The starting design is a 77-residue helical minibinder that lays its second and third helices against a bacterial macro domain-containing protein. The structures here are models, so every effect on binding is a prediction rather than a measurement.

Target sequence: MFSMKIIEYKQGNLLKENTEALVNAVNCVGVMGKGIALQFKQAFPENFKQYKKACGAKKVQPGQMFTTSTDKLFPKYIINFPTKRHWRGKSKIEDIESGLKALVESVKQFDIKFIAVPPLGCGNGGLNWAQVKSMIVNAFVELPDIQVVIFEPGDSPVEDRTKSLPKNQR

Starting binder: QVNEEILEILRRLRNFRGDGDSETYSDFLEEMLVELEELEDSGNYTDEEMDFAERLEEMVFRLRQRALRREVEEDEQ

Backbone model:
């Protein structure tokens, strides 16, 4: 029986997916201060504690994944993907490229069959989504038995969530 | 002239006694970094105030990384 690769594209909140693994875009310095990163900190506080400790030991670097396990089946894994070297810095396309290779290796290592991937480095990181999207799709080419949900940026600019009030209409 | 909100951050930095979150100085400093970013993003500063806030943020960031490194080393003992 052959399994088939399934790639789905979604917008909205990656944290609501019932996948085996959720990918979290992180920096290398141990801050999850706003946006989706803050939501990950709030939803998975043990993941944040481990990530912060690893950053303090300088064990979170571009081109490597920092993966934690949960006590749940969905998600069983949080894969922290370094997309920025500094928390207020910009993303570098080469760090996304090397990170995607390491992500694929982590998927193999943990035998992950269902994964949700955010728009790596494309919000505050400043990278072009069309380019990054192509890189993500190409990285998963070698994994024939996987379901991937790729979250795209919305039609609006990525919102910088620093306790802003809800927007009015339009 | 320095924004009143920046002055309050300076007061909290000067007066830190380990209150608030139970765990660490690095957690406190992280909170200060987030508040500084929010103030900087508000757009209510002169060029001089912005320069000061950016330099303060860099100082707080370096202090936070040092505190975090020290705390990790203590955990490993």
């Amino acid at each position: 029986m052959f399994s088939m690769k399934i790639i789905e594209y979604k917008q909205g909140n990656l944290l609501k997916e019932n996948t085996e693994a959720l990918v979290n875009a992180v920096n290398c310095v141990g801050v999850m201060g706003k946006g989706i990163a803050l939501q990950f900190k709030q939803a998975f506080p043990e993941n944040f504690k481990q990530y912060k400790k690893a950053c303090g030991a300088k064990k979170v670097q571009p081109g490597q994944m920092f993966t934690t396990s949960t006590d749940k089946l969905f998600p069983k894994y949080i894969i922290n993907f370094p997309t920025k070297r500094h928390w207020r810095g910009k993303s570098k396309i080469e760090d996304i490229e090397s990170g995607l290779k390491a992500l694929v290796e982590s998927v193999k290592q943990f035998d992950i069959k269902f994964i949700a991937v955010p728009p790596l480095g494309c919000g505050n990181g400043g990278l072009n989504w069309a380019q990054v999207k192509s890189m993500i799709v190409n990285a998963f080419v070698e994994l024939p038995d996987i379901q991937v949900v790729i979250f795209e940026p919305g039609d609006s600019p990525v919102e910088d969530r620093t306790k802003s009030l809800p927007k009015n209409q339009r | 002239q320095v924004n009143e909100e920046i002055l309050e951050i300076l007061r909290r930095l000067r007066n830190f006694r380990g209150d608030g979150d139970s765990e660490t100085y690095s957690d406190f400093l992280e909170e200060m970094l987030v508040e500084l970013e929010e103030l900087e993003d508000s757009g209510n500063y002169t060029d001089e105030e912005m320069d000061f806030a950016e330099r303060l943020e860099e100082m707080v960031f370096r202090l936070r990384q040092r505190a975090l490194r020290r705390e990790v080393e203590e955990d490993e003992q």

Binder helix 2 presents acids to a basic surface: Asp27 pairs with target Lys52, Glu30 with Lys41, and Glu37, Glu40 and Asp41 with Lys34 or Arg88. On helix 3, Phe61 rests against target Val29, His86 and Trp87, Arg64 and Gln65 hydrogen-bond to loop backbone, and Leu68 and Val72 lie along the target helix bearing Lys52 and Gly56. Each candidate is made from, and compared with, the parent sequence, meaning the best design so far.

## Candidate 1: positions 40 and 41

The binding outlook for p.Glu40Phe/p.Asp41Ala is likely negative. Binder Glu40 and Asp41 form salt bridges with target Arg88 and Lys34, respectively. Phe40 only grazes Arg88, Ala41 holds no contact, and binder Glu37 stops packing against Arg88. Leaving these basic residues with fewer partners probably accounts for the cost.

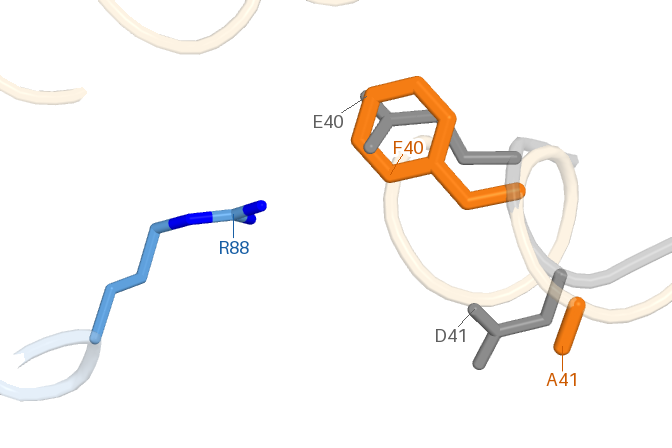
The p.Glu40Phe/p.Asp41Ala changes near target Arg88, with the old binder superposed on the new pose, old side chains gray, new ones orange and target residues blue. These views use one predicted model apiece and draw its polar contacts as dashes; the text follows the consensus of the predictions, so the two can differ.

## Candidate 2: positions 37, 38 and 68

With p.Glu37Leu/p.Glu38Tyr/p.Leu68Tyr, predicted affinity worsens sharply. The model cannot place this binder reliably, so there are no new contacts to read. Leu37 gives up the charge that pairs with target Lys34 and Arg88, and tyrosine may be too bulky where Leu68 meets target Lys52 and Gly56. Glu38 has no settled contact to lose.

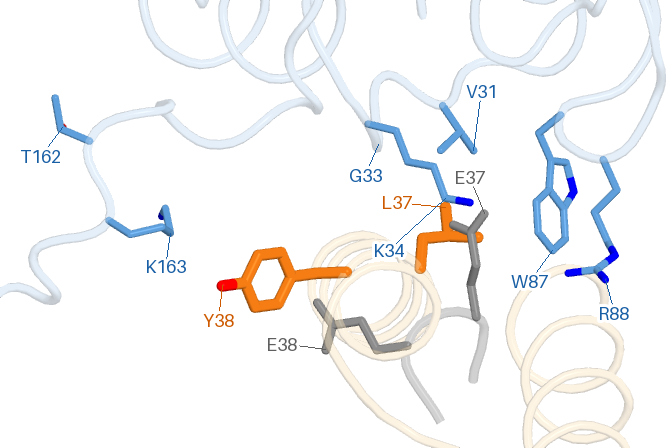
The p.Glu37Leu/p.Glu38Tyr changes with target residues including Lys34, Trp87 and Arg88.

## Candidate 3: positions 40, 57 and 61

Once p.Glu40Ser/p.Glu57Gln/p.Phe61Tyr is in place, binding is expected to fall far below that of the parent sequence. Target Arg88 loses its salt bridges to binder positions 40 and 57, and to the unchanged Glu37 as well. Tyr61 still packs against target His86 and Trp87 but lets go of Val29. Stripping Arg88 of its acids is a plausible cause, though the added hydroxyl may contribute.

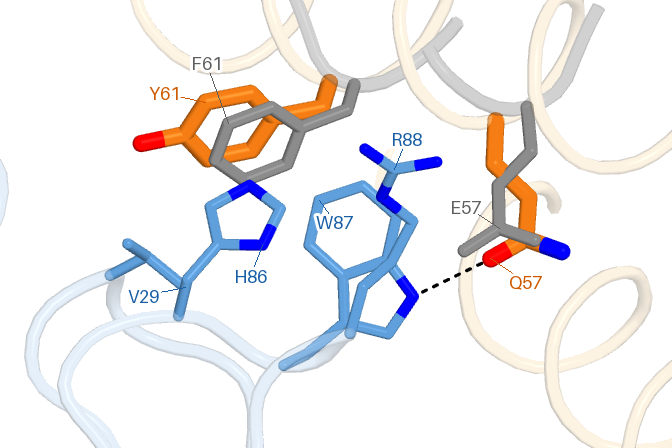
The p.Glu57Gln/p.Phe61Tyr changes beside target Val29, His86, Trp87 and Arg88.

## Candidate 4: positions 38 and 68

For p.Glu38Asp/p.Leu68Ile, the predicted effect on binding is positive. Asp38 forms a salt bridge with target Lys34 that the longer glutamate does not, while Ile68 stays on Lys52 but leaves Gly56, as does binder Val72. The binder shifts: its Glu30 gains a hydrogen bond to the backbone of target Met32, Val34 packs against Lys34, and Glu71 pairs with Lys52. The benefit may lie in this reseating, and both changes carry forward.

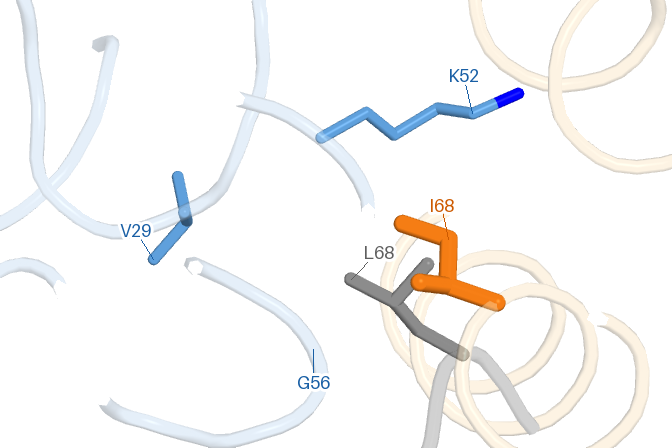
The p.Leu68Ile change among target Val29, Lys52 and Gly56.

## Candidate 5: positions 27 and 30

Next is p.Asp27Thr/p.Glu30Lys, and modelled affinity drops steeply. No dependable binding arrangement emerges. In the parent sequence, Asp27 pairs with target Lys52, while Glu30 engages Val31, the Met32 backbone and Lys41. A lysine at binder position 30 would face another positive charge, so repulsion is a reasonable suspect.

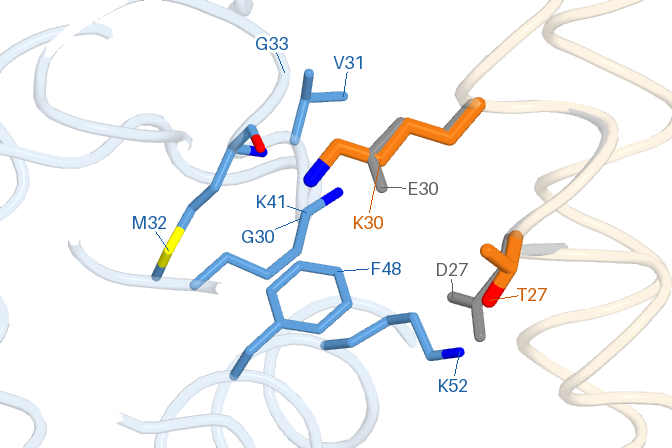
The p.Asp27Thr/p.Glu30Lys variant superposed on the parent pose, near target Val31, Met32, Lys41 and Lys52.

## Candidate 6: positions 23 and 37

The p.Glu23Asp/p.Glu37Ala variant is expected to bind more tightly than the parent sequence. Whereas Glu23 only brushes target Lys49, Asp23 forms salt bridges with Lys52 and Lys53. Ala37 surrenders the bridge to target Lys34 but still packs against Trp87 and Arg88, perhaps affordably because binder Asp38 already serves that lysine. Binder Asp75 also settles against Lys53, while Arg64 loses its bond to the Val29 backbone. Both changes are kept.

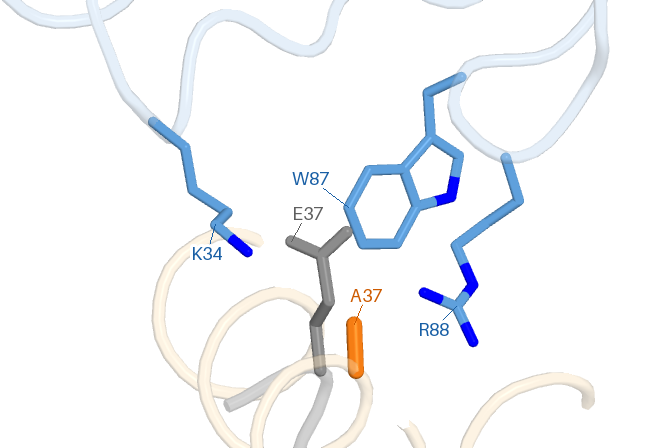
The p.Glu37Ala change with target Lys34, Trp87 and Arg88.

## Candidate 7: positions 30, 38 and 72

The binding outlook for p.Glu30Val/p.Asp38Glu/p.Val72Ile is strongly negative. Val30 still touches target Val31 but cannot bond to the Met32 and Gly33 backbone or pair with Lys41. Glu38 again misses target Lys34, and Ile72 simply repeats valine's packing on Lys53 and Gly56. Binder Asp27 picks up Lys41 and Arg64 regains Val29, apparently too little to offset the polar losses.

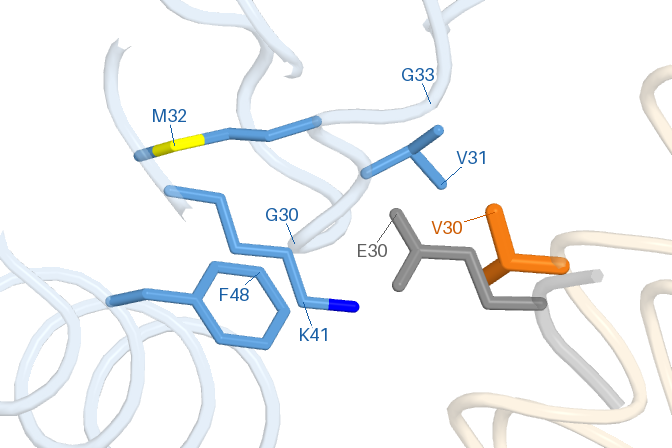
The p.Glu30Val change beside target Val31, Met32, Gly33 and Lys41.

## Candidate 8: positions 5 and 69

With p.Glu5Lys/p.Arg69Gln, predicted affinity is maintained. Position 5, on binder helix 1, has no stable contact with either charge, and position 69 only skims target Gly56 as arginine or glutamine. Binder Asp75 loses its packing on Lys53 without evident cost. The parent sequence stays.

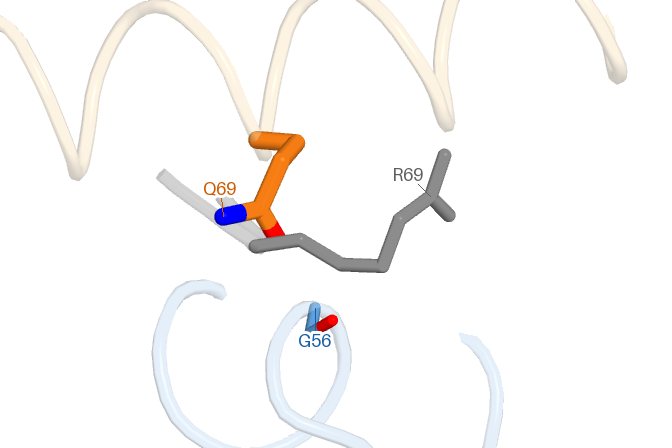
The p.Arg69Gln change near target Gly56.

## Candidate 9: positions 37 and 72

Once p.Ala37Pro/p.Val72Ser is introduced, binding is expected to weaken greatly. The modelled placement becomes unreliable. Proline lacks the amide hydrogen a helix needs and could distort binder helix 2 where it meets target Trp87 and Arg88. Serine, meanwhile, offers less nonpolar surface than valine to target Lys53 and Gly56. Either could be responsible.

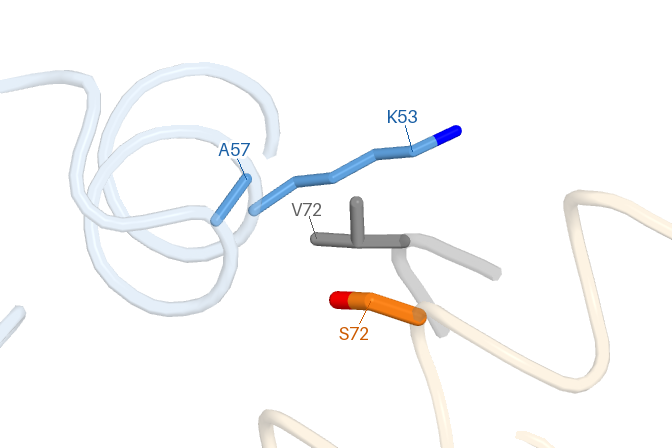
The p.Val72Ser change with target Lys53 and Ala57.

## Candidate 10: positions 50, 64 and 68

For p.Met50Ser/p.Arg64Glu/p.Ile68Glu, the binding forecast is markedly negative. Again the model finds no convincing fit. Met50 has no regular target partner, but Glu64 cannot replace arginine as a hydrogen-bond donor to the backbone of target Gly30, and Glu68 puts a charge where isoleucine packs against Lys52. Even on this basic surface, extra acids do not necessarily help.

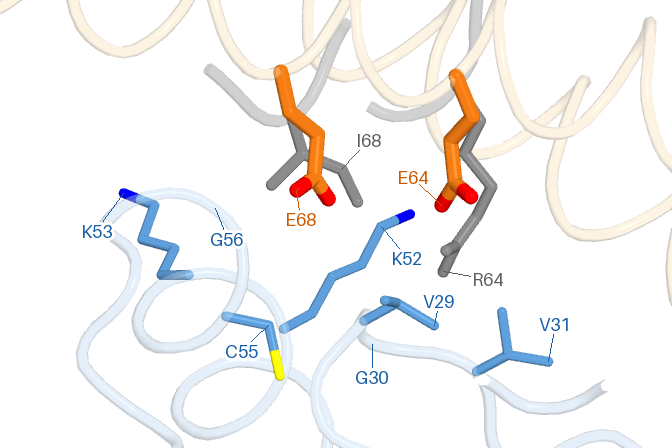
The p.Arg64Glu/p.Ile68Glu changes among target residues including Val29, Gly30, Lys52 and Gly56.

## Candidate 11: positions 33, 57 and 64

Next comes p.Leu33Phe/p.Glu57Asp/p.Arg64Leu, and computed affinity worsens substantially. Phe33 adds target Val31 to its contact with Trp87, and Asp57 keeps the bridge to Arg88, but Leu64 loses the Gly30 hydrogen bond and scarcely reaches Val31. The binder moves, separating its Asp23 from target Lys52, Val34 from Gly33 and Ala37 from Arg88. The missing arginine or the bulkier ring could drive that shift.

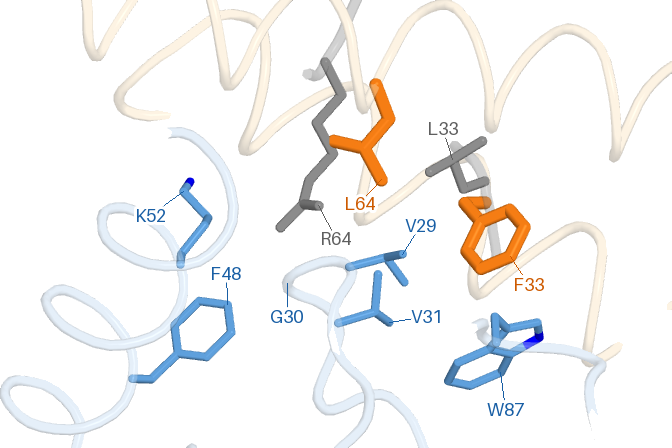
The p.Leu33Phe/p.Arg64Leu changes with target residues including Gly30, Val31 and Trp87.

## Candidate 12: positions 27, 40 and 71

With p.Asp27Asn/p.Glu40Gln/p.Glu71Met, binding is expected to increase over the parent sequence. Asn27 and Gln40 replace salt bridges with hydrogen bonds to the same target residues, Lys52 and Arg88, although position 40 loses a backbone bond to target Asn168. Met71 trades its Lys52 bridge for packing across Lys49, Lys52 and Lys53, whose long hydrocarbon stems plausibly suit methionine. Binder Val72 gains contact with target Ala57, while Arg64 comes close to the like-charged Lys52. All three changes carry forward.

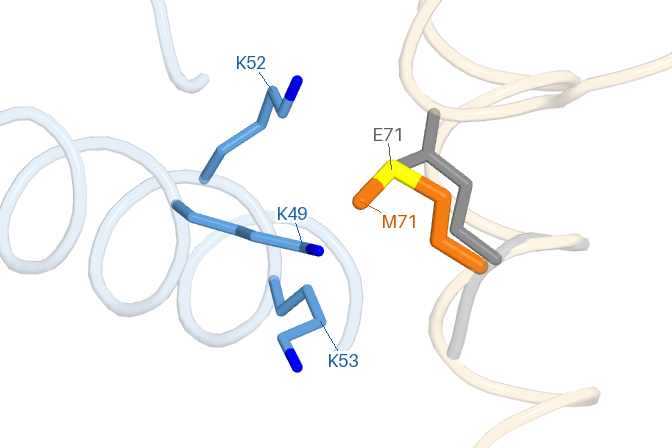
The p.Glu71Met change against target Lys49, Lys52 and Lys53.

## Candidate 13: positions 52 and 69

The binding outlook for p.Phe52Met/p.Arg69Gln is likely neutral. Binder position 52 engages the target with neither side chain, and Gln69, like arginine, sits at the fringe of target Gly56. Neither change is retained.

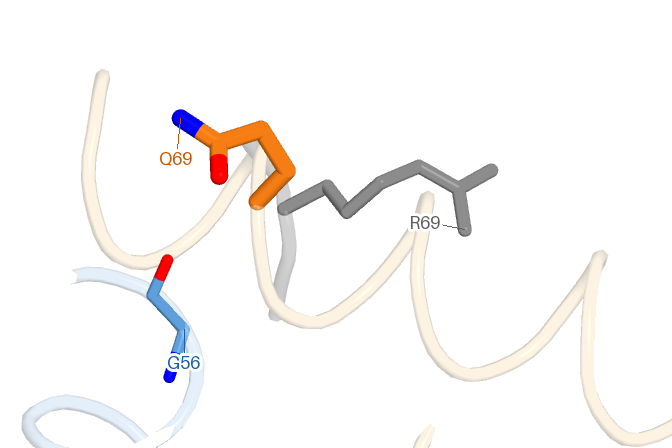
The p.Arg69Gln change beside target Gly56.

## Candidate 14: positions 37 and 75

With p.Ala37Asp/p.Asp75Asn, predicted affinity worsens. Asp37 gains salt bridges to target Lys34 and Arg88, though it no longer packs against Arg88, and the close approach of binder Arg64 to Lys52 disappears. Asn75 loses aspartate's salt bridge and most of its contact with target Lys53. That loss, or the cost of dehydrating Asp37 beside Trp87, may outweigh the gains; the contacts do not settle it.

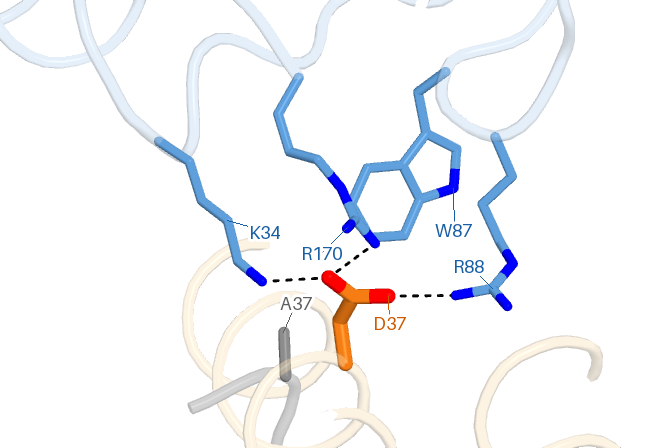
The p.Ala37Asp change with target Lys34, Trp87, Arg88 and Arg170.

## Candidate 15: positions 44 and 76

Once p.Asn44Leu/p.Glu76Lys is made, binding is expected to stay level with the parent sequence. Neither position 44, in a binder loop, nor position 76, at the end of helix 3, holds a contact before or after. The parent sequence stands.

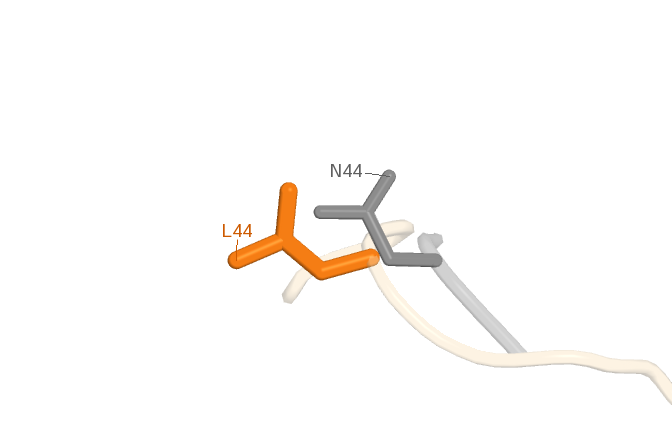
The p.Asn44Leu change, with no target residue close enough to draw.

## The resulting design

The best design is candidate 12, carrying p.Glu23Asp/p.Asp27Asn/p.Glu37Ala/p.Glu38Asp/p.Glu40Gln/p.Leu68Ile/p.Glu71Met. It is predicted to bind far better than the starting design, through a confidently modelled interface.

Final binder: QVNEEILEILRRLRNFRGDGDSDTYSNFLEEMLVELADLQDSGNYTDEEMDFAERLEEMVFRLRQRAIRRMVEEDEQ

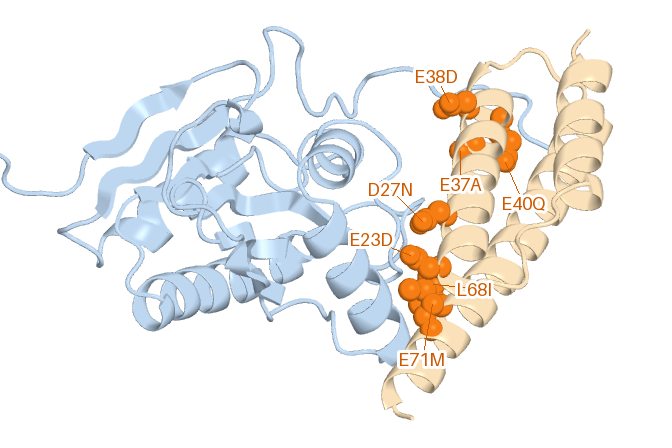
The final complex, with the target pale blue, the binder pale orange and side chains that differ from the start as orange spheres.

## What this target wants

The changes come in groups, so preferences at single positions are inferences. The predictions favor well-placed acids on the binder: Glu30 at target Lys41 and the Met32 backbone, Asp38 and Asp41 at Lys34, Glu57 at Arg88, Asp23 at Lys49 and Lys52, and Asp75 at Lys53. Neutral amides serve at binder positions 27 and 40, where they preserve hydrogen bonds.

The models also favor nonpolar packing. Binder Leu33, the small Ala37 and Phe61 gather around target Trp87, while Ile68, Met71 and Val72 cover the lysine-rich helix. Binder Arg64 and Gln65 supply hydrogen bonds to the backbone of target Gly30 and Val29.

The predictions argue against replacing Glu30 or Arg64, removing several acids around target Arg88 at once, putting proline into the binding helix, or placing a bulky ring or a charge at position 68. Binder positions 5, 44, 52, 69 and 76 appear to tolerate the changes tried, with no expected gain in binding.